The starting design is a nanobody that sits against a helical stretch of its target, a DUF7674 domain-containing protein from Sphingobacterium.

Target sequence: MKKLNQYRAGLFMVLHYREIRSEIRPLMRKHNFAGVLQAIVNHLRTLREEGNIDKICRHIRFLGRIYARGNHYVKYILENLFIRSLRGLERTSTNTEWGTIQQHLPLMFLSIYAEQKKGHVII

Starting nanobody: QVQLQESGGGLVQAGGSLRLSCAVSGILSDDDNAYWYRQAPGKQRELVAIILDKNNTFYADSAKGRFTISRDNTKNTVYLQMDNLKPEDTAVYYCNAYIRGRKYWGQGTQVTVSS

Backbone model:
């Protein structure tokens, strides 16, 4: 009961993401957890475009809780879809907005993201 | 190859302070990432503090306002200043660094905070 598999994590995501529930529920029925995460990433991008930093921060903290409890597969999908997508949030945010988002990122997400960025040649 | 060695752990009374050091046996630069983790008995290892490029620092909620991560690249050393220590801070503290594409771990140093 301590570790969340993709089915249990997806149920929490359906409950949490009211605004995209109709999109992610069918993906869950098809056992497509990666698709659920991609829908969440797209939603965060929309919130970024709307300037809704508060909602982004609340959603990021939620994903941090899912990550902490998630099994290896759940962690893998979050690392490779959600955390990798932070690059786009950083590029489209002002320094102040990104600073606020960074302060709400769980430390583990910050460490993984910082290491992913060094996997590309960025001076 | 880079090696990390922690020091500065020990026994301290609640409310006290300790400074942990992590000596890096290679060159530590402003572009490198360094981290402090801790693991209390029976618990999962947790990240406590991060220092990233340009000396950007971030802390776990349990550490904010009490712990300070820093580095001195002239000594190739990463530090963790721990103030107002609580019994809940009792753990083995590990230094970790990401240097030129590779992760390195220290062996850990024990911190014990008595009430």
């Amino acid at each position: 009961m301590k570790k969340l598999n993709q089915y249990r994590a997806g149920l929490f995501m359906v409950l949490h993401y009211r605004e995209i529930r109709s999109e992610i529920r069918p993906l869950m029925r098809k056992h497509n957890f990666a698709g659920v995460l991609q829908a969440i990433v797209n939603h965060l991008r929309t919130l970024r475009e709307e300037g809704n930093i508060d909602k982004i921060c609340r959603h990021i903290r939620f994903l941090g809780r899912i990550y902490a409890r998630g099994n290896h597969y759940v962690k893998y999908i979050l690392e490779n879809l959600f955390i990798r997508s932070l690059r786009g949030l950083e590029r489209t945010s002002t320094n102040t907005e990104w600073g606020t988002i960074q302060q709400h990122l769980p430390l583990m997400f910050l460490s993984i993201y910082a290491e992913q960025k060094k996997g590309h040649v960025i001076i | 190859q880079v090696q990390l060695q922690e020091s500065g752990g020990g026994l301290v009374q609640a409310g006290g302070s300790l400074r942990l050091s992590c000596a890096v046996s290679g060159i530590l630069s402003d572009d490198d990432n360094a981290y402090w983790y801790r693991q209390a008995p029976g618990k999962q290892r947790e990240l406590v503090a991060i220092i990233l490029d340009k000396n950007n620092t971030f802390y776990a909620d349990s550490a904010k306002g009490r712990f300070t991560i820093s580095r001195d690249n002239t000594k190739n050393t990463v530090y963790l200043q721990m103030d107002n220590l609580k019994p809940e801070d009792t753990a083995v503290y590990y230094c970790n660094a990401y240097i030129r594409g590779r992760k390195y771990w220290g062996q850990g140093t024990q911190v014990t905070v008595s009430s």

Numbering runs sequentially along each chain and follows no antibody scheme. The binder's framework Leu47 and its CDR2 residues Ile50, Leu52 and Phe58 cover a largely nonpolar patch formed by target Leu107, Leu110 and Ala114. Further along, Asp31 and Tyr35 in CDR1 and Tyr98 and Lys103 in CDR3 meet the target's charged Glu115 and Lys118.

All structures and outcomes here come from computation, not from binding measurements. Each candidate is built on, and compared with, the best design so far, called the template. Mutations are always in the binder.

Candidate 1 is p.Leu52Trp + p.Tyr98His + p.Lys103Tyr. Leu52 rests on target Ala114, Tyr98 lies against Glu115 and Lys118, and Lys103 forms a salt bridge with Glu115. The set is predicted to be very harmful. No reliable binding position emerges. Crowding by tryptophan and the loss of a charge pair are possible causes that cannot be separated.

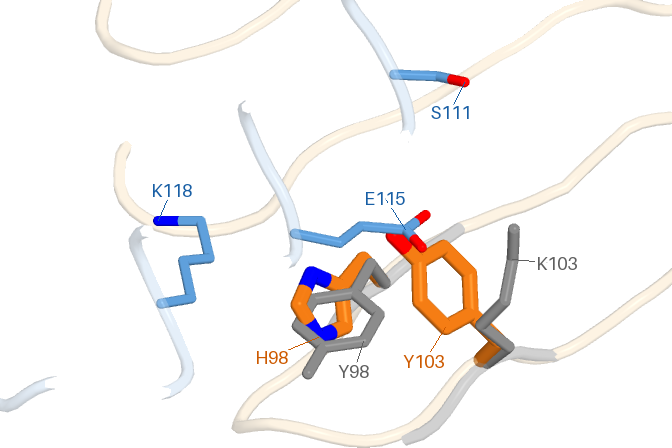
Mutations p.Tyr98His + p.Lys103Tyr overlaid on the template's pose near target Ser111, Glu115 and Lys118, with old side chains gray, new ones orange and target residues blue. Each close-up shows one of several predicted models, with close polar atoms joined by dashes; the text counts only contacts that most of the models share.

Candidate 2, p.Leu52Ser + p.Tyr98Phe, alters the same contacts with target Ala114, Glu115 and Lys118. It is predicted to be severely harmful, leaving the binder's placement uncertain. Serine offers Ala114 less nonpolar surface and phenylalanine lacks tyrosine's hydroxyl, so either could contribute.

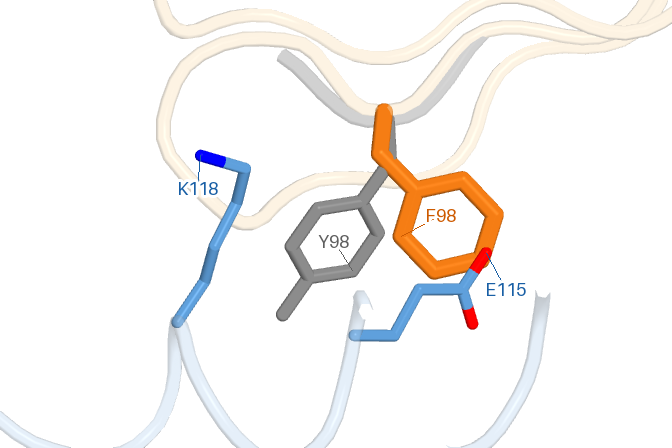
Mutation p.Tyr98Phe overlaid on the template's pose beside target Glu115 and Lys118.

Candidate 3 combines p.Ala34Leu + p.Tyr98Arg + p.Arg102Val. Of the old residues, only Tyr98 steadily touches the target, at Glu115 and Lys118. The combination is predicted to be harmless, with no real gain, so the template stays. Arg98 keeps both contacts and forms a salt bridge with Glu115, to which binder Asn33 now hydrogen bonds. Lys103 loses its own bridge, however, so one charge pair may simply replace another.

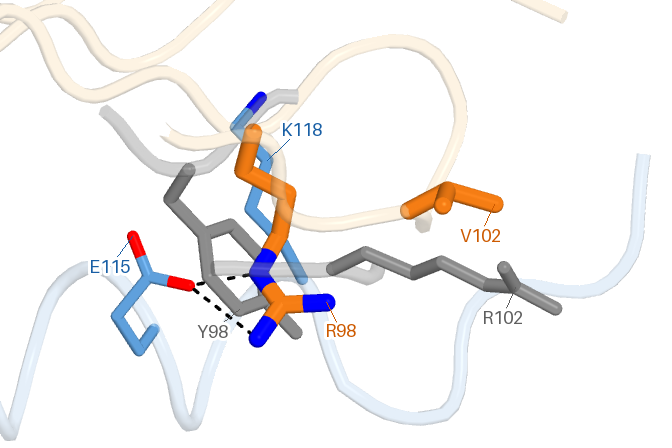
Mutations p.Tyr98Arg + p.Arg102Val, with target Glu115 and Lys118.

In candidate 4, p.Phe58Leu + p.Tyr59Phe + p.Tyr98Gly, the binder's Phe58 starts out against target Gln102 and Leu110, Tyr59 grazes Leu107, and Tyr98 meets Glu115 and Lys118. The prediction is that these mutations are harmful. Leu58 reaches only Leu110, Phe59 still grazes Leu107, and Gly98 merely brushes Lys118 and His120. Asn33 again gains its bond to Glu115 as Lys103 loses its bridge. Reduced packing is a plausible cause.

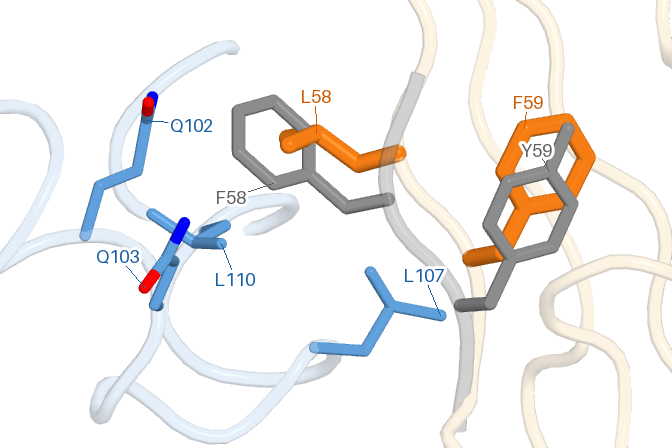
Mutations p.Phe58Leu + p.Tyr59Phe, with target Gln102, Gln103, Leu107 and Leu110.

Candidate 5 carries p.Phe58Met alone, replacing the ring that lies on target Gln102 and Leu110. This is predicted to be very harmful, and the complex cannot be modelled with confidence. Methionine is also hydrophobic, which suggests that the site needs the broad, rigid face of a ring.

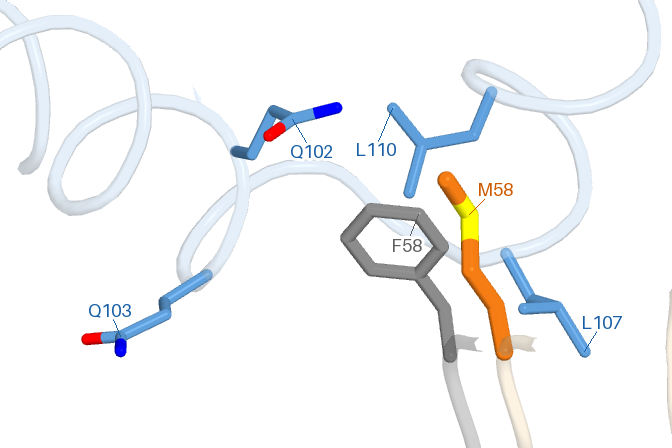
Mutation p.Phe58Met, with target Gln102, Gln103, Leu107 and Leu110.

Candidate 6, p.Leu52Ile + p.Phe58Leu + p.Tyr98Val, changes the residues that touch target Ala114, Gln102 and Leu110, and Glu115 and Lys118, respectively. Together they are predicted to be strongly harmful. No dependable pose results. Losing the ring at 58 may be enough to explain this, though the other mutations could add to it.

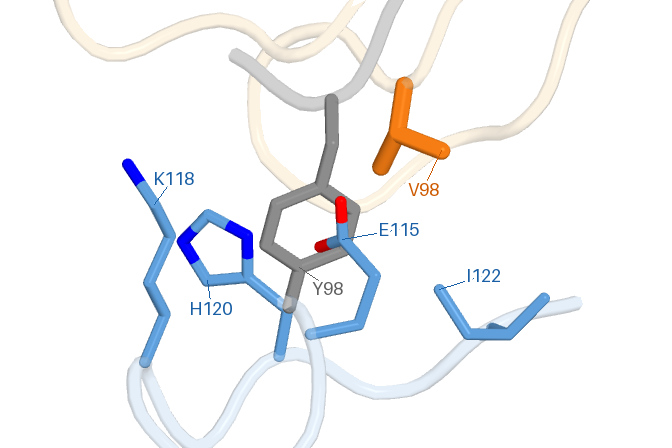
Mutation p.Tyr98Val, with target Glu115, Lys118, His120 and Ile122.

Candidate 7 is p.Ala34Leu by itself, at a CDR1 residue with no steady target contact. It is predicted to be helpful and becomes the template. Leu34 makes no steady contact either, so contacts do not explain the gain. This position usually faces a nanobody's core, where leucine might steady the neighbouring Asn33 and Tyr35. In candidate 3, the accompanying mutations apparently offset the benefit.

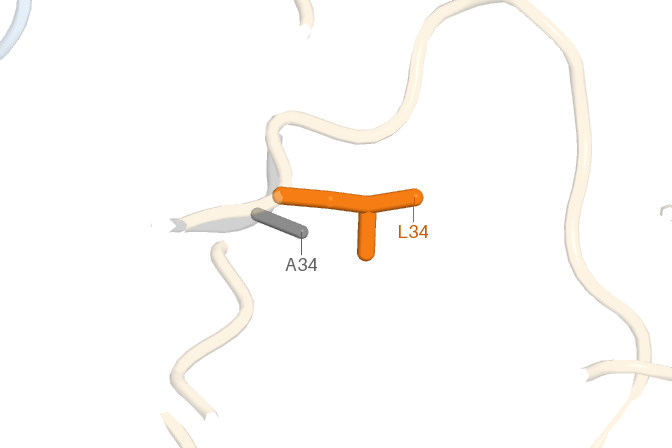
Mutation p.Ala34Leu, with no target residue close enough to be drawn.

Candidate 8 brings p.Tyr98Ser + p.Lys103Arg, replacing the ring against target Glu115 and Lys118 and the lysine that bridges to Glu115. The pair is predicted to be helpful and is carried forward. Ser98 hydrogen bonds to Glu115 and His120, while Arg103 only skims Glu115. Binder Asn33 also bonds to Glu115, and the Gly101 backbone to His120. A small polar residue may let this network form, although neither mutation can be credited alone.

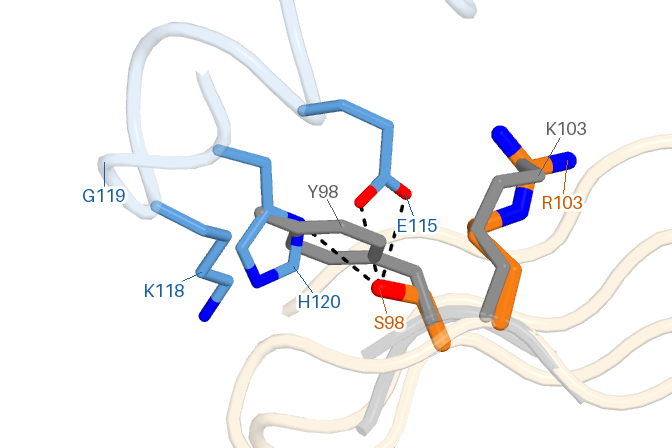
Mutations p.Tyr98Ser + p.Lys103Arg, with target Glu115, Lys118, Gly119 and His120.

Candidate 9 is p.Tyr35Asn + p.Ile50Ser. Tyr35 lies against target Ser111 and hydrogen bonds to Glu115, while Ile50 sits against Leu107 and Ser111. The predicted effect is very harmful, with no trustworthy arrangement of the two proteins. Both replacements are smaller and more polar, and they probably leave the middle of the interface poorly filled.

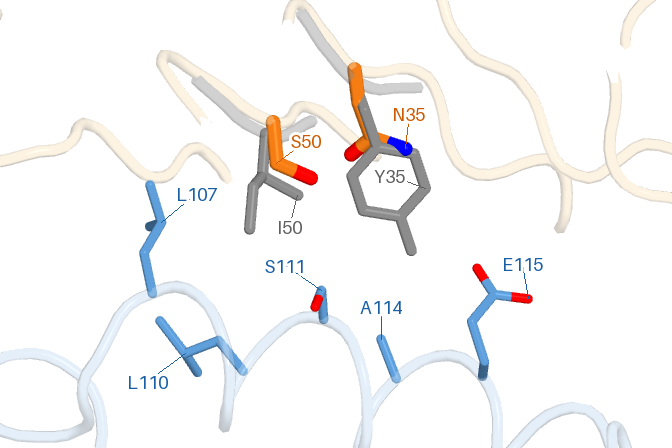
Mutations p.Tyr35Asn + p.Ile50Ser overlaid on the template's pose near target Leu107, Leu110, Ser111, Ala114 and Glu115.

Candidate 10 joins p.Phe58Asn + p.Ser98Arg + p.Arg102His. In this template Phe58 covers target Gln102, Gln103 and Leu110, Ser98 bonds to Glu115 and His120, and Arg102 brushes His120. The trio is predicted to be severely harmful, and the pose becomes uncertain. Arginine at 98 is tolerated in candidate 3, albeit in another background, so the lost ring is the likelier cause.

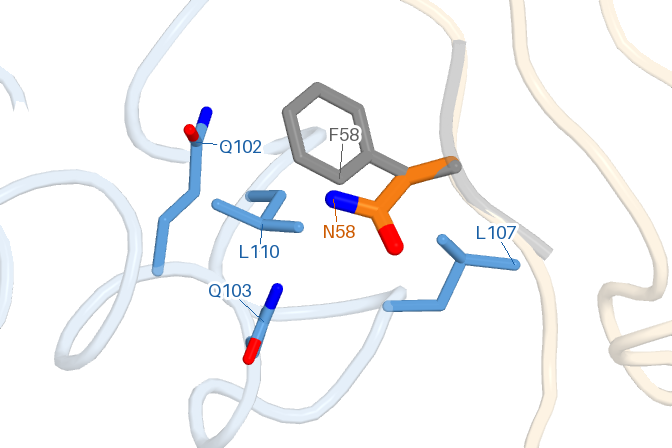
Mutation p.Phe58Asn, with target Gln102, Gln103, Leu107 and Leu110.

Candidate 11 is p.Leu52Val + p.Thr57Lys + p.Ser98Thr. Leu52 touches target Ala114, Thr57 has no steady partner, and Ser98 bonds to Glu115 and His120. Predicted to be helpful, the set becomes the template. Val52 keeps Ala114, and Lys57 finds no steady partner. Thr98 bonds to Glu115 and nestles against both it and His120. Elsewhere, binder Ile50 reaches Leu110 and Asp53 forms a salt bridge with Lys117, while Phe58 leaves Gln103. The shorter valine may let CDR2 settle closer, but its effect is not isolated.

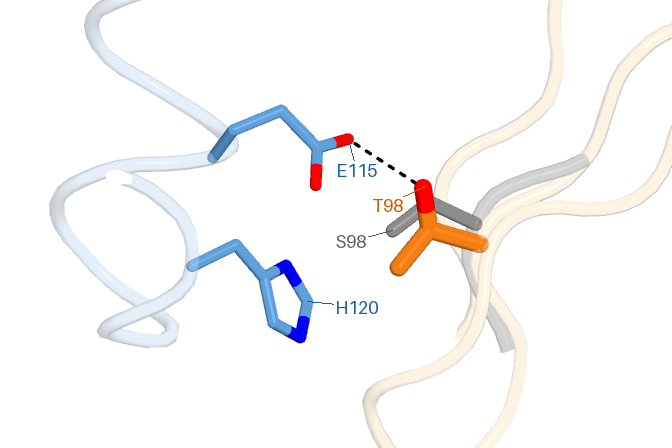
Mutation p.Ser98Thr, with target Glu115 and His120.

Candidate 12, p.Asn33His + p.Tyr35Asp, replaces CDR1 residues that both hydrogen bond to target Glu115, with Asn33 also touching Lys118 and Tyr35 touching Ser111. It is predicted to be very harmful. The binder has no convincing placement. Aspartate lacks tyrosine's reach and would bring negative charge near Glu115, while histidine may not reproduce asparagine's bonding geometry.

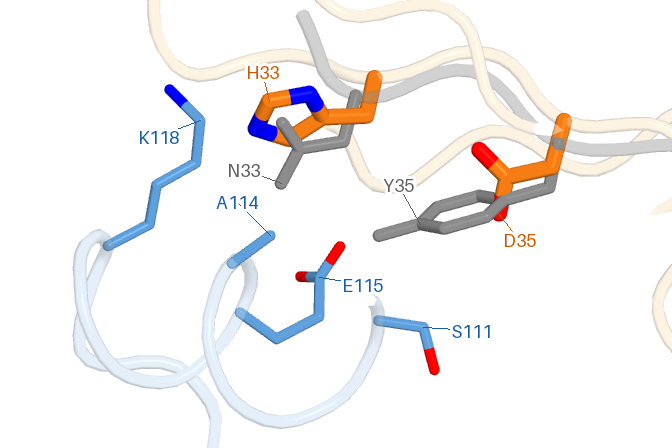
Mutations p.Asn33His + p.Tyr35Asp overlaid on the template's pose near target Ser111, Ala114, Glu115 and Lys118.

In candidate 13, p.Asn33Gly + p.Tyr59Val, the old Asn33 engages target Glu115 and Lys118, and Tyr59 lightly contacts Leu107. A strongly harmful effect is predicted, again without a reliable complex. Glycine cannot supply a side-chain hydrogen bond and may loosen CDR1, though valine could also disturb CDR2.

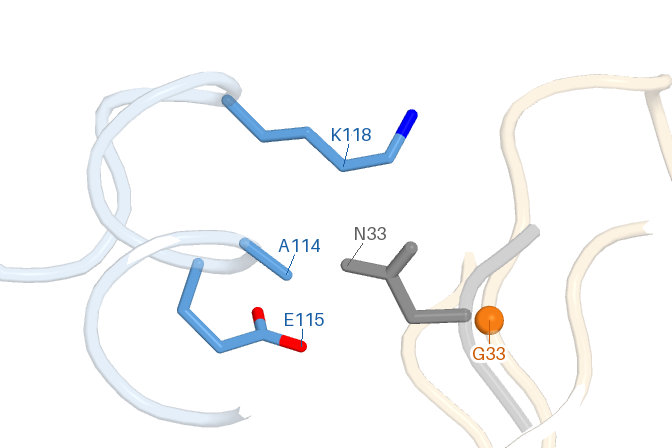
Mutation p.Asn33Gly overlaid on the template's pose near target Ala114, Glu115 and Lys118.

Candidate 14, p.Tyr35Glu + p.Phe58Pro, replaces the tyrosine at target Ser111 and Glu115 and the phenylalanine at Gln102 and Leu110. These mutations are predicted to be severely harmful, and no clear pose survives. Both aromatic surfaces are gone. In addition, glutamate may repel Glu115 and proline may distort the binder's strand.

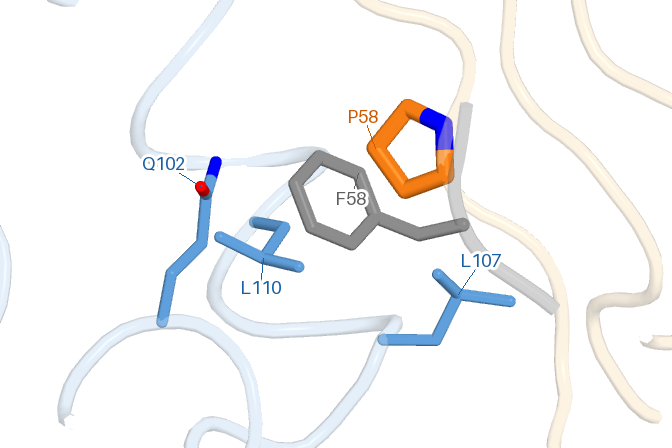
Mutation p.Phe58Pro, with target Gln102, Leu107 and Leu110.

Candidate 15 is p.Ile50Leu + p.Tyr59Asn + p.Gly101Phe. Ile50 spans target Leu107 and Leu110, Tyr59 grazes Leu107, and Gly101 grazes His120. The combination is predicted to be very harmful. Leu50 holds only Leu107, Asn59 still grazes it, and Phe101 has no steady contact. Binder Thr98 trades His120 for Lys118, Asn33 loses Lys118, and Asp53 comes near the like-charged target Glu90. These scattered changes suggest that the binder shifts into a poorer fit.

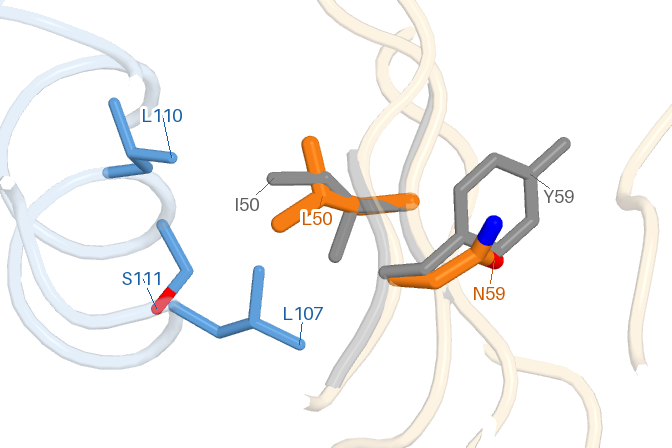
Mutations p.Ile50Leu + p.Tyr59Asn, with target Leu107, Leu110 and Ser111.

Candidate 16, p.Thr98Ser, removes a methyl group from the residue that bonds to target Glu115 and lies against it and His120. This is predicted to be harmless, leaving the template in place. Ser98 keeps the hydrogen bond but not the packing, and binder Asn33 loses touch with Lys118. The methyl seems dispensable, so the gain in candidate 11 probably owes more to its other mutations.

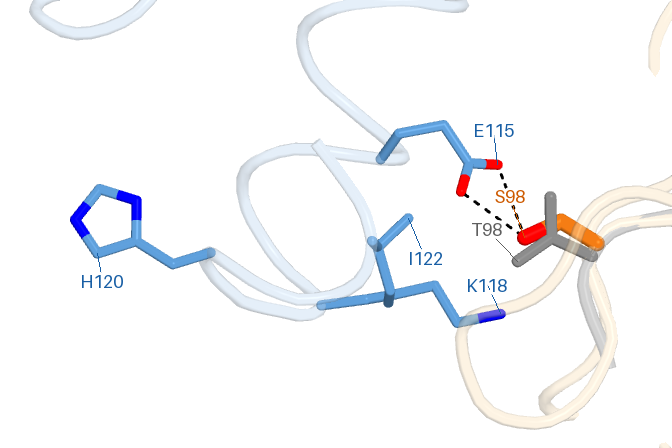
Mutation p.Thr98Ser, with target Glu115, Lys118, His120 and Ile122.

The best design overall is candidate 11, which carries p.Ala34Leu + p.Leu52Val + p.Thr57Lys + p.Tyr98Thr + p.Lys103Arg relative to the start. It is predicted to be far better than the starting nanobody, with a confidently modelled interface.

Final nanobody: QVQLQESGGGLVQAGGSLRLSCAVSGILSDDDNLYWYRQAPGKQRELVAIIVDKNNKFYADSAKGRFTISRDNTKNTVYLQMDNLKPEDTAVYYCNATIRGRRYWGQGTQVTVSS

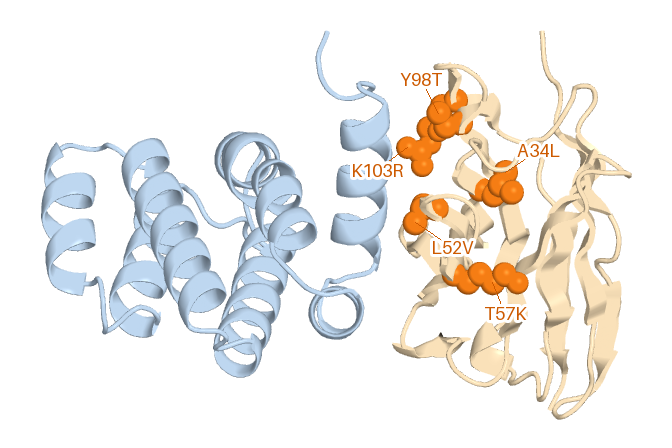
The whole final complex, with the target pale blue, the binder pale orange and side chains that differ from the start as orange spheres.

For this target, the predictions favor nonpolar cover over Leu107, Leu110 and Ala114, supplied by binder Leu47, Ile50, a compact residue such as valine at 52, and Phe58, whose ring also reaches Gln102. Away from the contact surface, they favor leucine at binder position 34.

Around target Glu115, they favor neutral hydrogen-bond donors: Asn33, Tyr35, and serine or threonine at 98. Binder Asp53 pairs with target Lys117, and the Asp31 backbone bonds to Lys118, while the original salt bridge from position 103 appears dispensable.

The clearest thing to avoid is losing the ring at 58, since every replacement tried fares worse, including one made alone. The predictions also disfavor short or acidic residues at 35, replacing Asn33 or Ile50, tryptophan, serine or isoleucine at 52, and phenylalanine at 101, though those warnings rest on candidates with several mutations at once.